# Nanobody swaps against a phage ABA sandwich domain-containing protein

The target is a phage ABA sandwich domain-containing protein from Desulfovibrionaceae.

Target sequence: MPDAKIEKVEKQLQQVFGDEMPANPTKDISAALQLAECLEAKGFSFAMKDCCPKSLDDSLWRAVFSKDETKFMAEDAQSAVAICVAAVDALSSE

Starting nanobody, numbered sequentially along the chain: DVQLVESGGGLVQPGGSLRLSCAASESISSIKFLAWYRQGPGEQRELVAVILSDGFADYADSVKGRFTISRDNAKNMVYLLMSNLRPEDTAVYYCNRLARGPWGQGTQVTVSS

Folding the sequences together gives this model.
């Protein structure tokens, strides 16, 4: 069940974006960043942080969408996944 | 709008290296998303590398470990250092804000023996 998180996120993204969903947003950083641009157009602020900047072997990324005083964040070893999870959370809260 | 002008392309042998440059007409320090794209013969333009204002960078799978994107905000420059080049890297390379027009003329990279 290693892909259960990915499958859930992609299903949620499909429900939100429908035909406008970019291909493979959890694997393709360009697609993930297109989602981030969509959220910025809706008034969110987007930020990324490298949580393991001194590690050669470990990778952890934090994606954050903020609107007003509410923040939606997710962390993942893959930057595209972190963006997608945070994006789904931000859009679903509405 | 920021004008972005690509340069540094050329003919190189397989296994070679090139550094592409992108000169911006205005300060890039406030530009959040900067990227290199490429378009091979008869292909769609594809993202090669992206760099954010906070230093986050990522790459297409086909170039990971071989290409490095960087930005120099003081010089208003974006760079793409390409190493271990392969014939399939042959394309016109473009610098742009993430997927935004207008596109410049690009710079041709040709990898051929």
């Amino acid at each position: 069940m290693p892909d259960a998180k990915i499958e859930k996120v992609e299903k949620q993204l499909q429900q939100v974006f429908g035909d406008e969903m970019p291909a493979n947003p959890t694997k393709d950083i360009s697609a993930a960043l297109q989602l981030a641009e969509c959220l910025e157009a809706k008034g969110f602020s987007f930020a990324m942080k490298d949580c393991c900047p001194k590690s050669l072997d470990d990778s952890l990324w934090r994606a954050v969408f903020s609107k007003d005083e509410t923040k939606f964040m997710a962390e993942d070893a893959q930057s595209a996944v972190a963006i997608c999870v945070a994006a789904v959370d931000a859009l679903s809260s509405e | 709008d920021v004008q972005l002008v690509e340069s540094g392309g050329g003919l190189v042998q397989p296994g070679g290296s090139l550094r592409l440059s992108c000169a911006a007409s205005e300060s890039i320090s406030s530009i959040k998303f900067l990227a290199w794209y490429r378009q091979g013969p008869g292909e769609q333009r594809e993202l090669v590398a992206v760099i954010l204002s906070d230093g986050f960078a990522d790459y297409a799978d086909s170039v990971k470990g071989r290409f490095t994107i960087s930005r120099d905000n003081a010089k208003n420059m974006v760079y793409l250092l390409m190493s271990n080049l392969r014939p399939e890297d042959t394309a016109v390379y473009y610098c742009n804000r993430l997927a935004r027009g207008p596109w410049g003329q690009g710079t041709q990279v040709t990898v051929s023996s």

All structures and binding outcomes here are computed predictions, not measurements.

## D to G at position 54

The starting binder is the first reference. It has no reliable modelled pose, so D54 in its CDR2 has no assignable contacts. With glycine in place, the candidate is predicted to match the reference. Removing the acidic side chain does not settle the pose, and D54 stays.

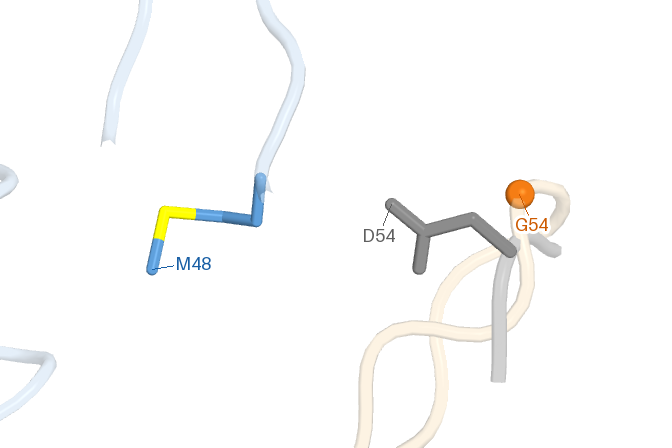
D to G at binder position 54 near target M48, with the old side chain gray, the new one orange and target residues blue. Here and below, any dashes link polar atoms that lie close in one sampled model; the text counts only contacts that most of the models share.

## R to K at position 100

Binder R100, in CDR3, likewise has no known partner. The predicted effect of lysine is neutral. The swap preserves the positive charge, leaves the pose uncertain and is not kept.

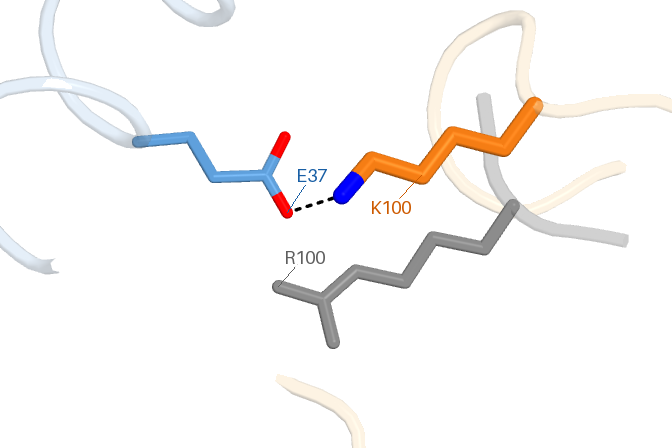
R to K at binder position 100, with target E37.

## K to R at position 32, L to A at 52, D to L at 54

This candidate changes one CDR1 and two CDR2 residues, none with established contacts. Should these swaps be made, recognition of the target is expected to deteriorate. No dependable pose emerges to explain why, and all three are dropped.

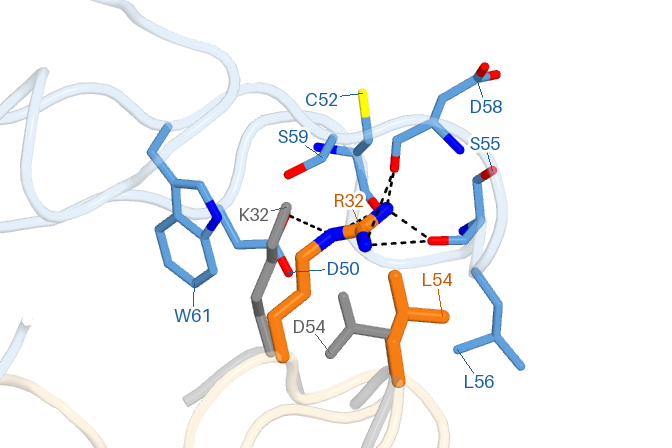
The swaps at binder positions 32 and 54, with the old binder overlaid on the new pose near target D50, L56 and W61.

## L to Y at position 52, F to Y at 56, Y to L at 59

All three residues lie in the binder's CDR2, with partners undetermined. Introduced together, the swaps impair predicted binding. The pose remains unresolved and no single swap can be blamed, so the reference stands.

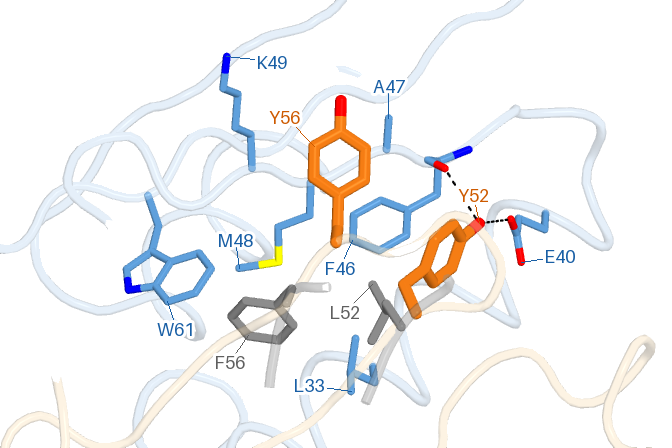
The tyrosines at binder positions 52 and 56, with target F46, M48 and W61.

## Y to S at position 59

Here Y59, still without assignable contacts, changes alone. Predicted binding moves neither up nor down. The ring appears dispensable in this poorly docked binder, but removing it gains nothing and Y59 stays.

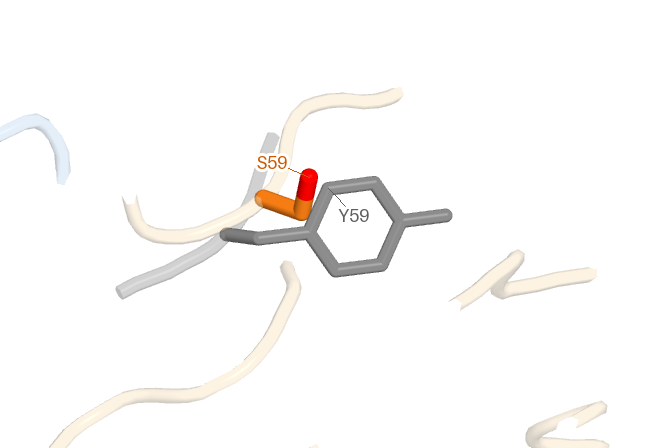
Y to S at binder position 59, with no target residue close enough to draw.

## K to V at position 32, D to Y at 58, L to G at 98

One residue changes in each CDR, none with a defined partner. With these swaps in place, the binder is predicted to underperform the reference. There is no trustworthy interface to interpret, and the set is discarded.

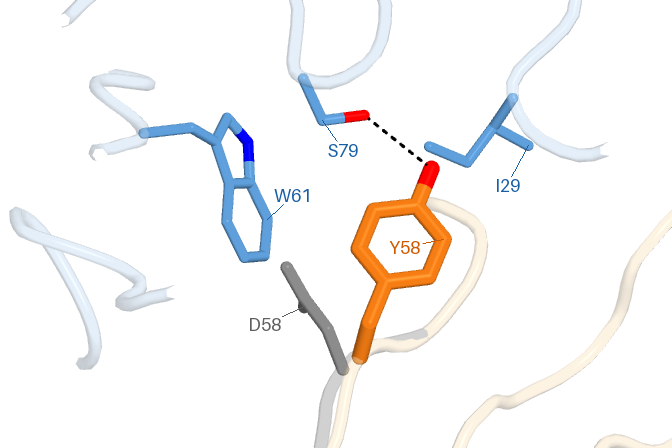
D to Y at binder position 58, with the old binder overlaid on the new pose near target I29, W61 and S79.

## D to Y at position 54, D to S at 58, Y to E at 59

These swaps redistribute charge and aromatic bulk along CDR2, whose contacts remain unknown. Their computed effect is unfavorable. Another uncertain pose leaves the cause open, and none is kept.

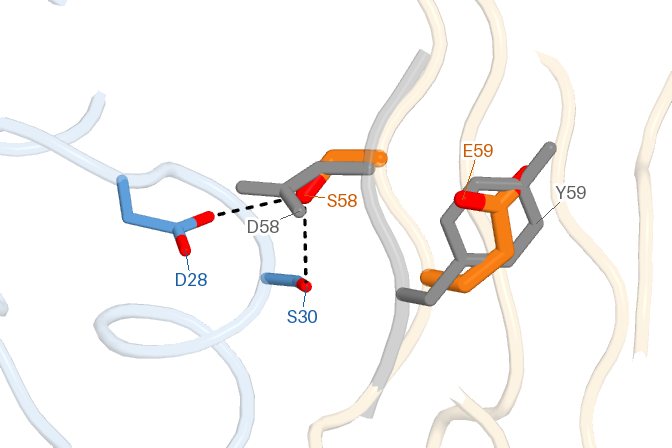
The swaps at binder positions 58 and 59, with the old binder overlaid on the new pose near target D28 and S30.

## F to Y at position 33

This swap adds a hydroxyl to binder F33, a CDR1 residue with no assigned contacts. Should it be made, recognition is predicted to improve.

A credible pose now appears. Y33 lies against L33, E37 and E40 on a target helix and hydrogen bonds to E40. Tyrosine plausibly suits this mixed surface: its ring covers nonpolar carbons while its hydroxyl meets a carboxylate, perhaps enough to settle a marginal pose. This candidate becomes the reference.

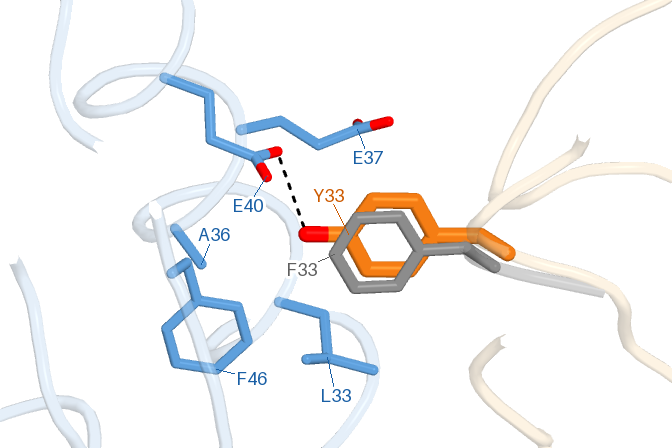
F to Y at binder position 33, with target L33, A36, E37, E40 and F46.

## K to Y at position 32, D to Y at 58, L to V at 98

In the reference, binder K32 forms a salt bridge with target E40 and a hydrogen bond to the backbone of F46. Binder D58 touches target I29 and hydrogen bonds to S79, while binder L98 rests on target L33 and E37. Together, the three swaps greatly improve predicted binding.

Y32 lies against target E37, E40 and A41 and bonds to the E40 backbone. Y58 keeps the I29 and S79 contacts and adds M48 and W61, a hydrophobic patch that probably suits a ring better than a carboxylate. V98 sits on target S30 and L33.

Elsewhere, binder Y33 reaches target A36, Y37 bonds to target S30, and L52 meets target M48. Binder L47 and F56 lose their respective contacts with target S30 and S79. Broader nonpolar burial may explain the gain, but no swap earns individual credit, and Y58 also appears in an earlier, unfavorable combination. All three enter the reference.

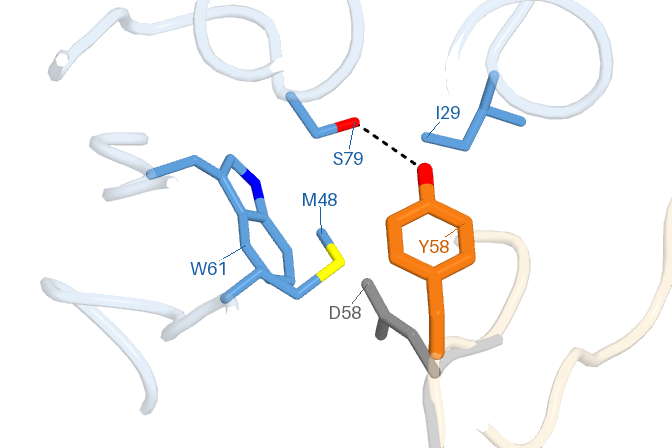
D to Y at binder position 58, with the old binder overlaid on the new pose near target I29, M48, W61 and S79.

## I to S at position 31

Binder I31, in CDR1, makes no consistent contact with the target. With serine there, predicted binding goes up.

S31 only grazes target E37 and E40, so the benefit is probably indirect. The backbone of binder Y33 now bonds to target E37, binder R97 settles against E37 too, and A99 meets target S30. Binder Y32 loses its E37 and E40 contacts. A small polar residue may let CDR1 sit more comfortably beside the acidic helix. S31 joins the reference.

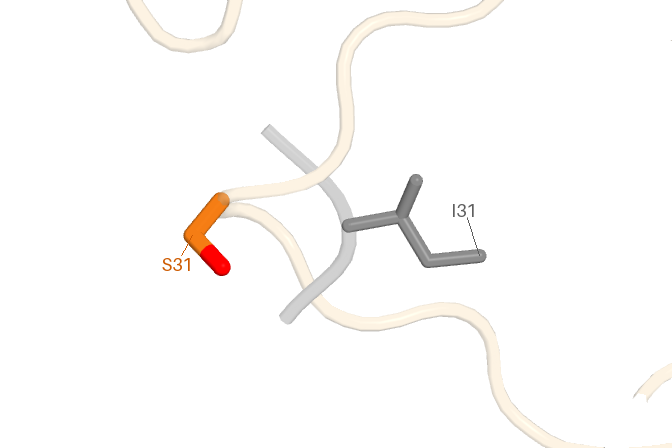
I to S at binder position 31, with no target residue close enough to draw.

## F to L at position 56

Binder F56, in CDR2, rests on M48 and W61 of the target's strands. With leucine in place, the binder is predicted to fall far below the reference.

L56 holds no stable contact. Binder L52 also loses target M48, and A99 loses target Q34. Hydrophobicity alone seems insufficient, probably because leucine lacks the ring's reach and flat face. F56 stays.

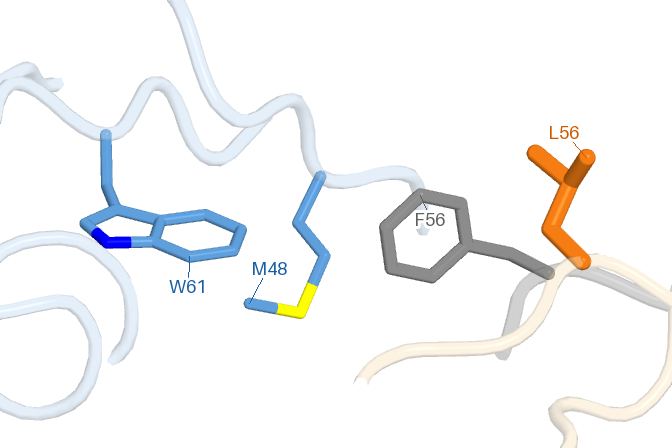
F to L at binder position 56, with target M48 and W61.

## R to K at position 100, with S31, Y32, Y33, Y58 and V98

In this reference, binder R100 lies against target Q34 and forms a salt bridge with E37. The computed effect of lysine is neutral.

K100 merely brushes target S30 and Q34, without the salt bridge. Binder Y37 and A99 stop packing against S30, and R97 against E37. Binder V98, however, gains packing and a backbone hydrogen bond with target Q34, which may compensate. R100 is retained.

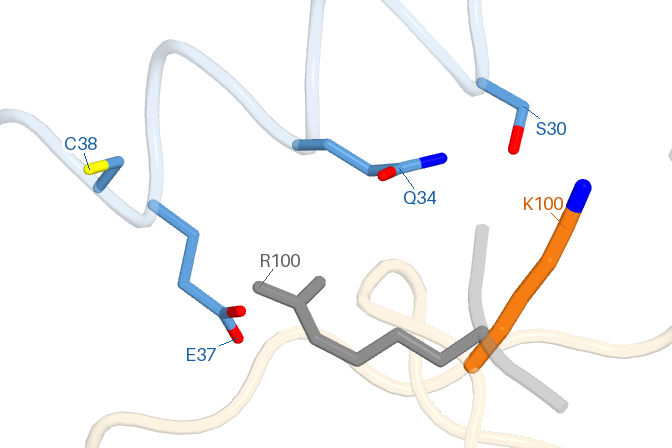
R to K at binder position 100, with target S30, Q34 and E37.

## Y to F at position 33

Binder Y33 now covers target L33, A36, E37, E40 and F46, bonding to E37 through its backbone and to E40 through its hydroxyl. Should it revert to phenylalanine, recognition is expected to continue essentially unaltered.

F33 keeps everything except the hydrogen bond to E40. The hydroxyl that helps the starting binder thus seems dispensable once other contacts support the pose. Y33 remains in the reference.

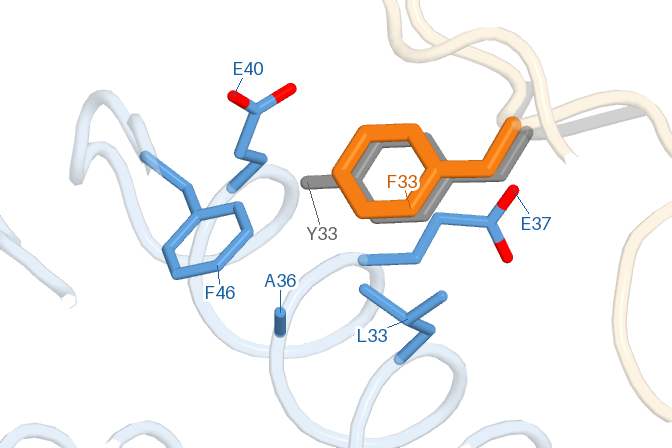
Y to F at binder position 33, with target L33, A36, E37, E40 and F46.

## F to N at position 56

This swap replaces the binder ring lying on target M48 and W61 with a small amide. It impairs predicted binding.

Like leucine, N56 makes no lasting contact, which again suggests that the patch needs a large, flat partner. The contacts do not establish why the polar residue costs less than leucine. F56 stays.

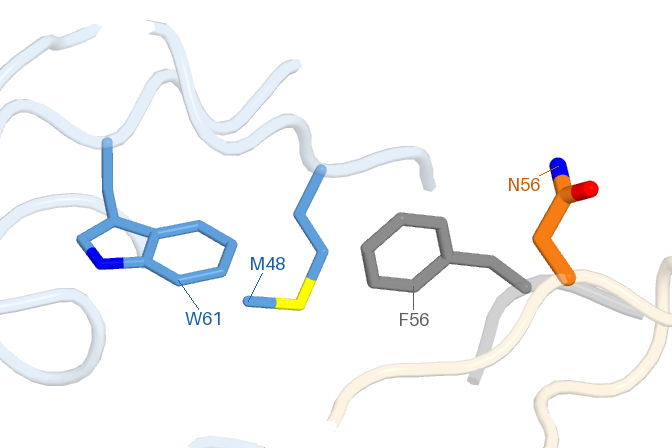
F to N at binder position 56, with target M48 and W61.

## D to W at position 54

In the reference, binder D54 lightly touches target F46 and A47. With tryptophan there, predicted binding drops sharply.

The candidate has no reliable pose, so its contacts cannot show the cause. One possibility is that the bulky indole does not fit between CDR2 and the target strand. The swap is rejected.

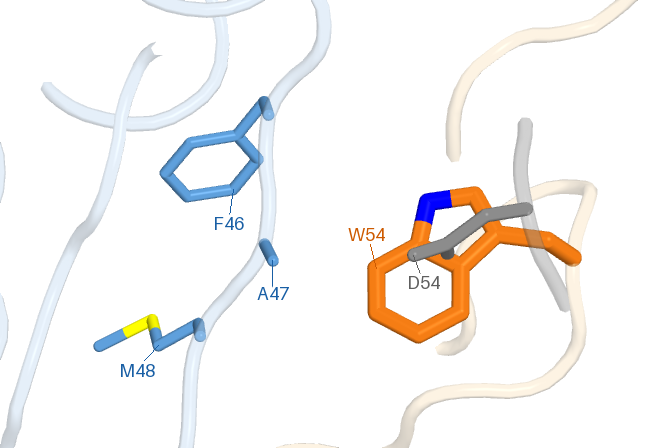
D to W at binder position 54, with target F46, A47 and M48.

## Y to K at position 33

Binder Y33 spans the target helix from L33 to E40 and reaches F46. With lysine in its place, the binder is predicted to underperform the reference by a wide margin.

K33 forms a salt bridge with target E40 and retains L33, E37 and F46, but no longer packs against A36 or E40. Binder S53 loses its hydrogen bond to E40, while R97 and A99 lose packing on target E37 and S30. Since phenylalanine is tolerated, the ring is the likely requirement, and a charge pair does not replace it. Y33 stays.

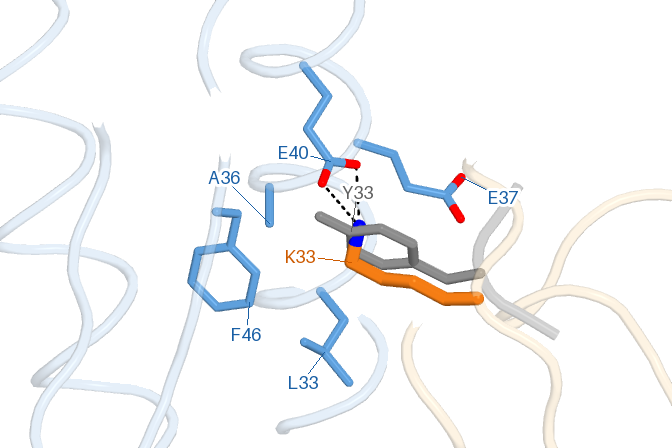
Y to K at binder position 33, with target L33, A36, E37, E40 and F46.

## D to E at position 54

This swap lengthens binder D54, which skims target F46 and A47, by one methylene. Its predicted effect is unfavorable.

E54 has no persistent contact, and so small a loss explains little. Together with the tryptophan result, it suggests that this position disfavors longer side chains even when the charge is preserved. D54 stays.

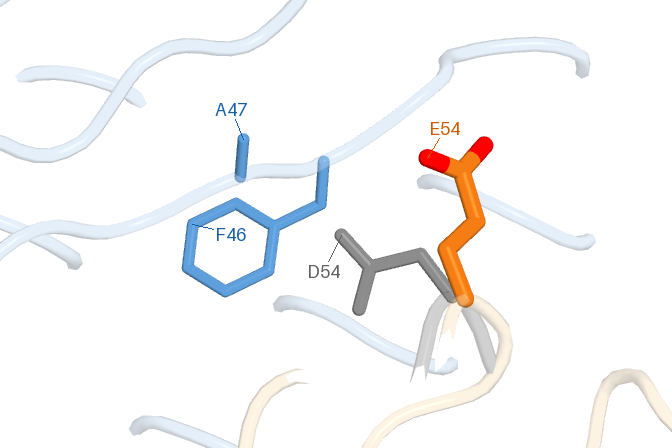
D to E at binder position 54, with target F46 and A47.

## The resulting design

The best design carries S31, Y32, Y33, Y58 and V98. It has a confidently modelled interface and is predicted to bind far better than the starting nanobody.

Final sequence: DVQLVESGGGLVQPGGSLRLSCAASESISSSYYLAWYRQGPGEQRELVAVILSDGFAYYADSVKGRFTISRDNAKNMVYLLMSNLRPEDTAVYYCNRVARGPWGQGTQVTVSS

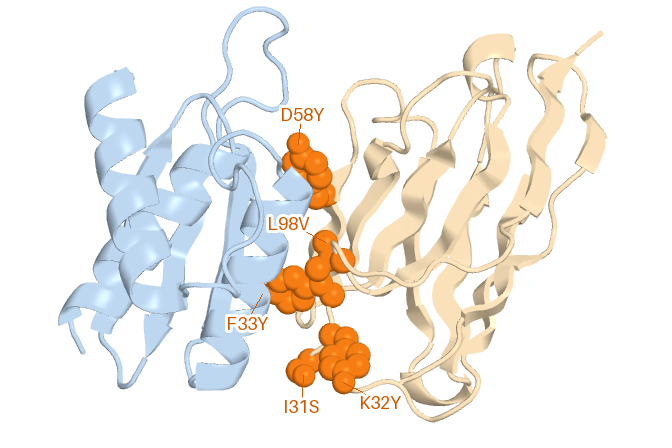
The whole complex, with the target pale blue, the binder pale orange and the side chains that differ from the start as orange spheres.

## What this target wants

The predictions favor aromatic rings at two sites. Binder position 33 takes tyrosine, or phenylalanine once the interface is established, over the target helix around L33, A36, E37 and E40. Binder F56 and Y58 cover target M48 and W61, supported by L52 on target F46 and M48. The evidence for F56 is direct, whereas Y58 arrives only in combination with Y32 and V98.

Around these rings, binder V50 and V98 supply compact hydrophobic contacts to target L33, and A99 fits against target S30 and Q34. Binder Y37 and S53 hydrogen bond to target S30 and E40, respectively. Binder R97 and R100 pair with target E37, although lysine is tolerated at 100, and framework K64 pairs with target D50. At binder position 31, small polar serine is preferred to isoleucine.

The predictions argue against trading the ring at 33 for lysine, replacing F56 with leucine or asparagine, and enlarging D54 to glutamate or tryptophan.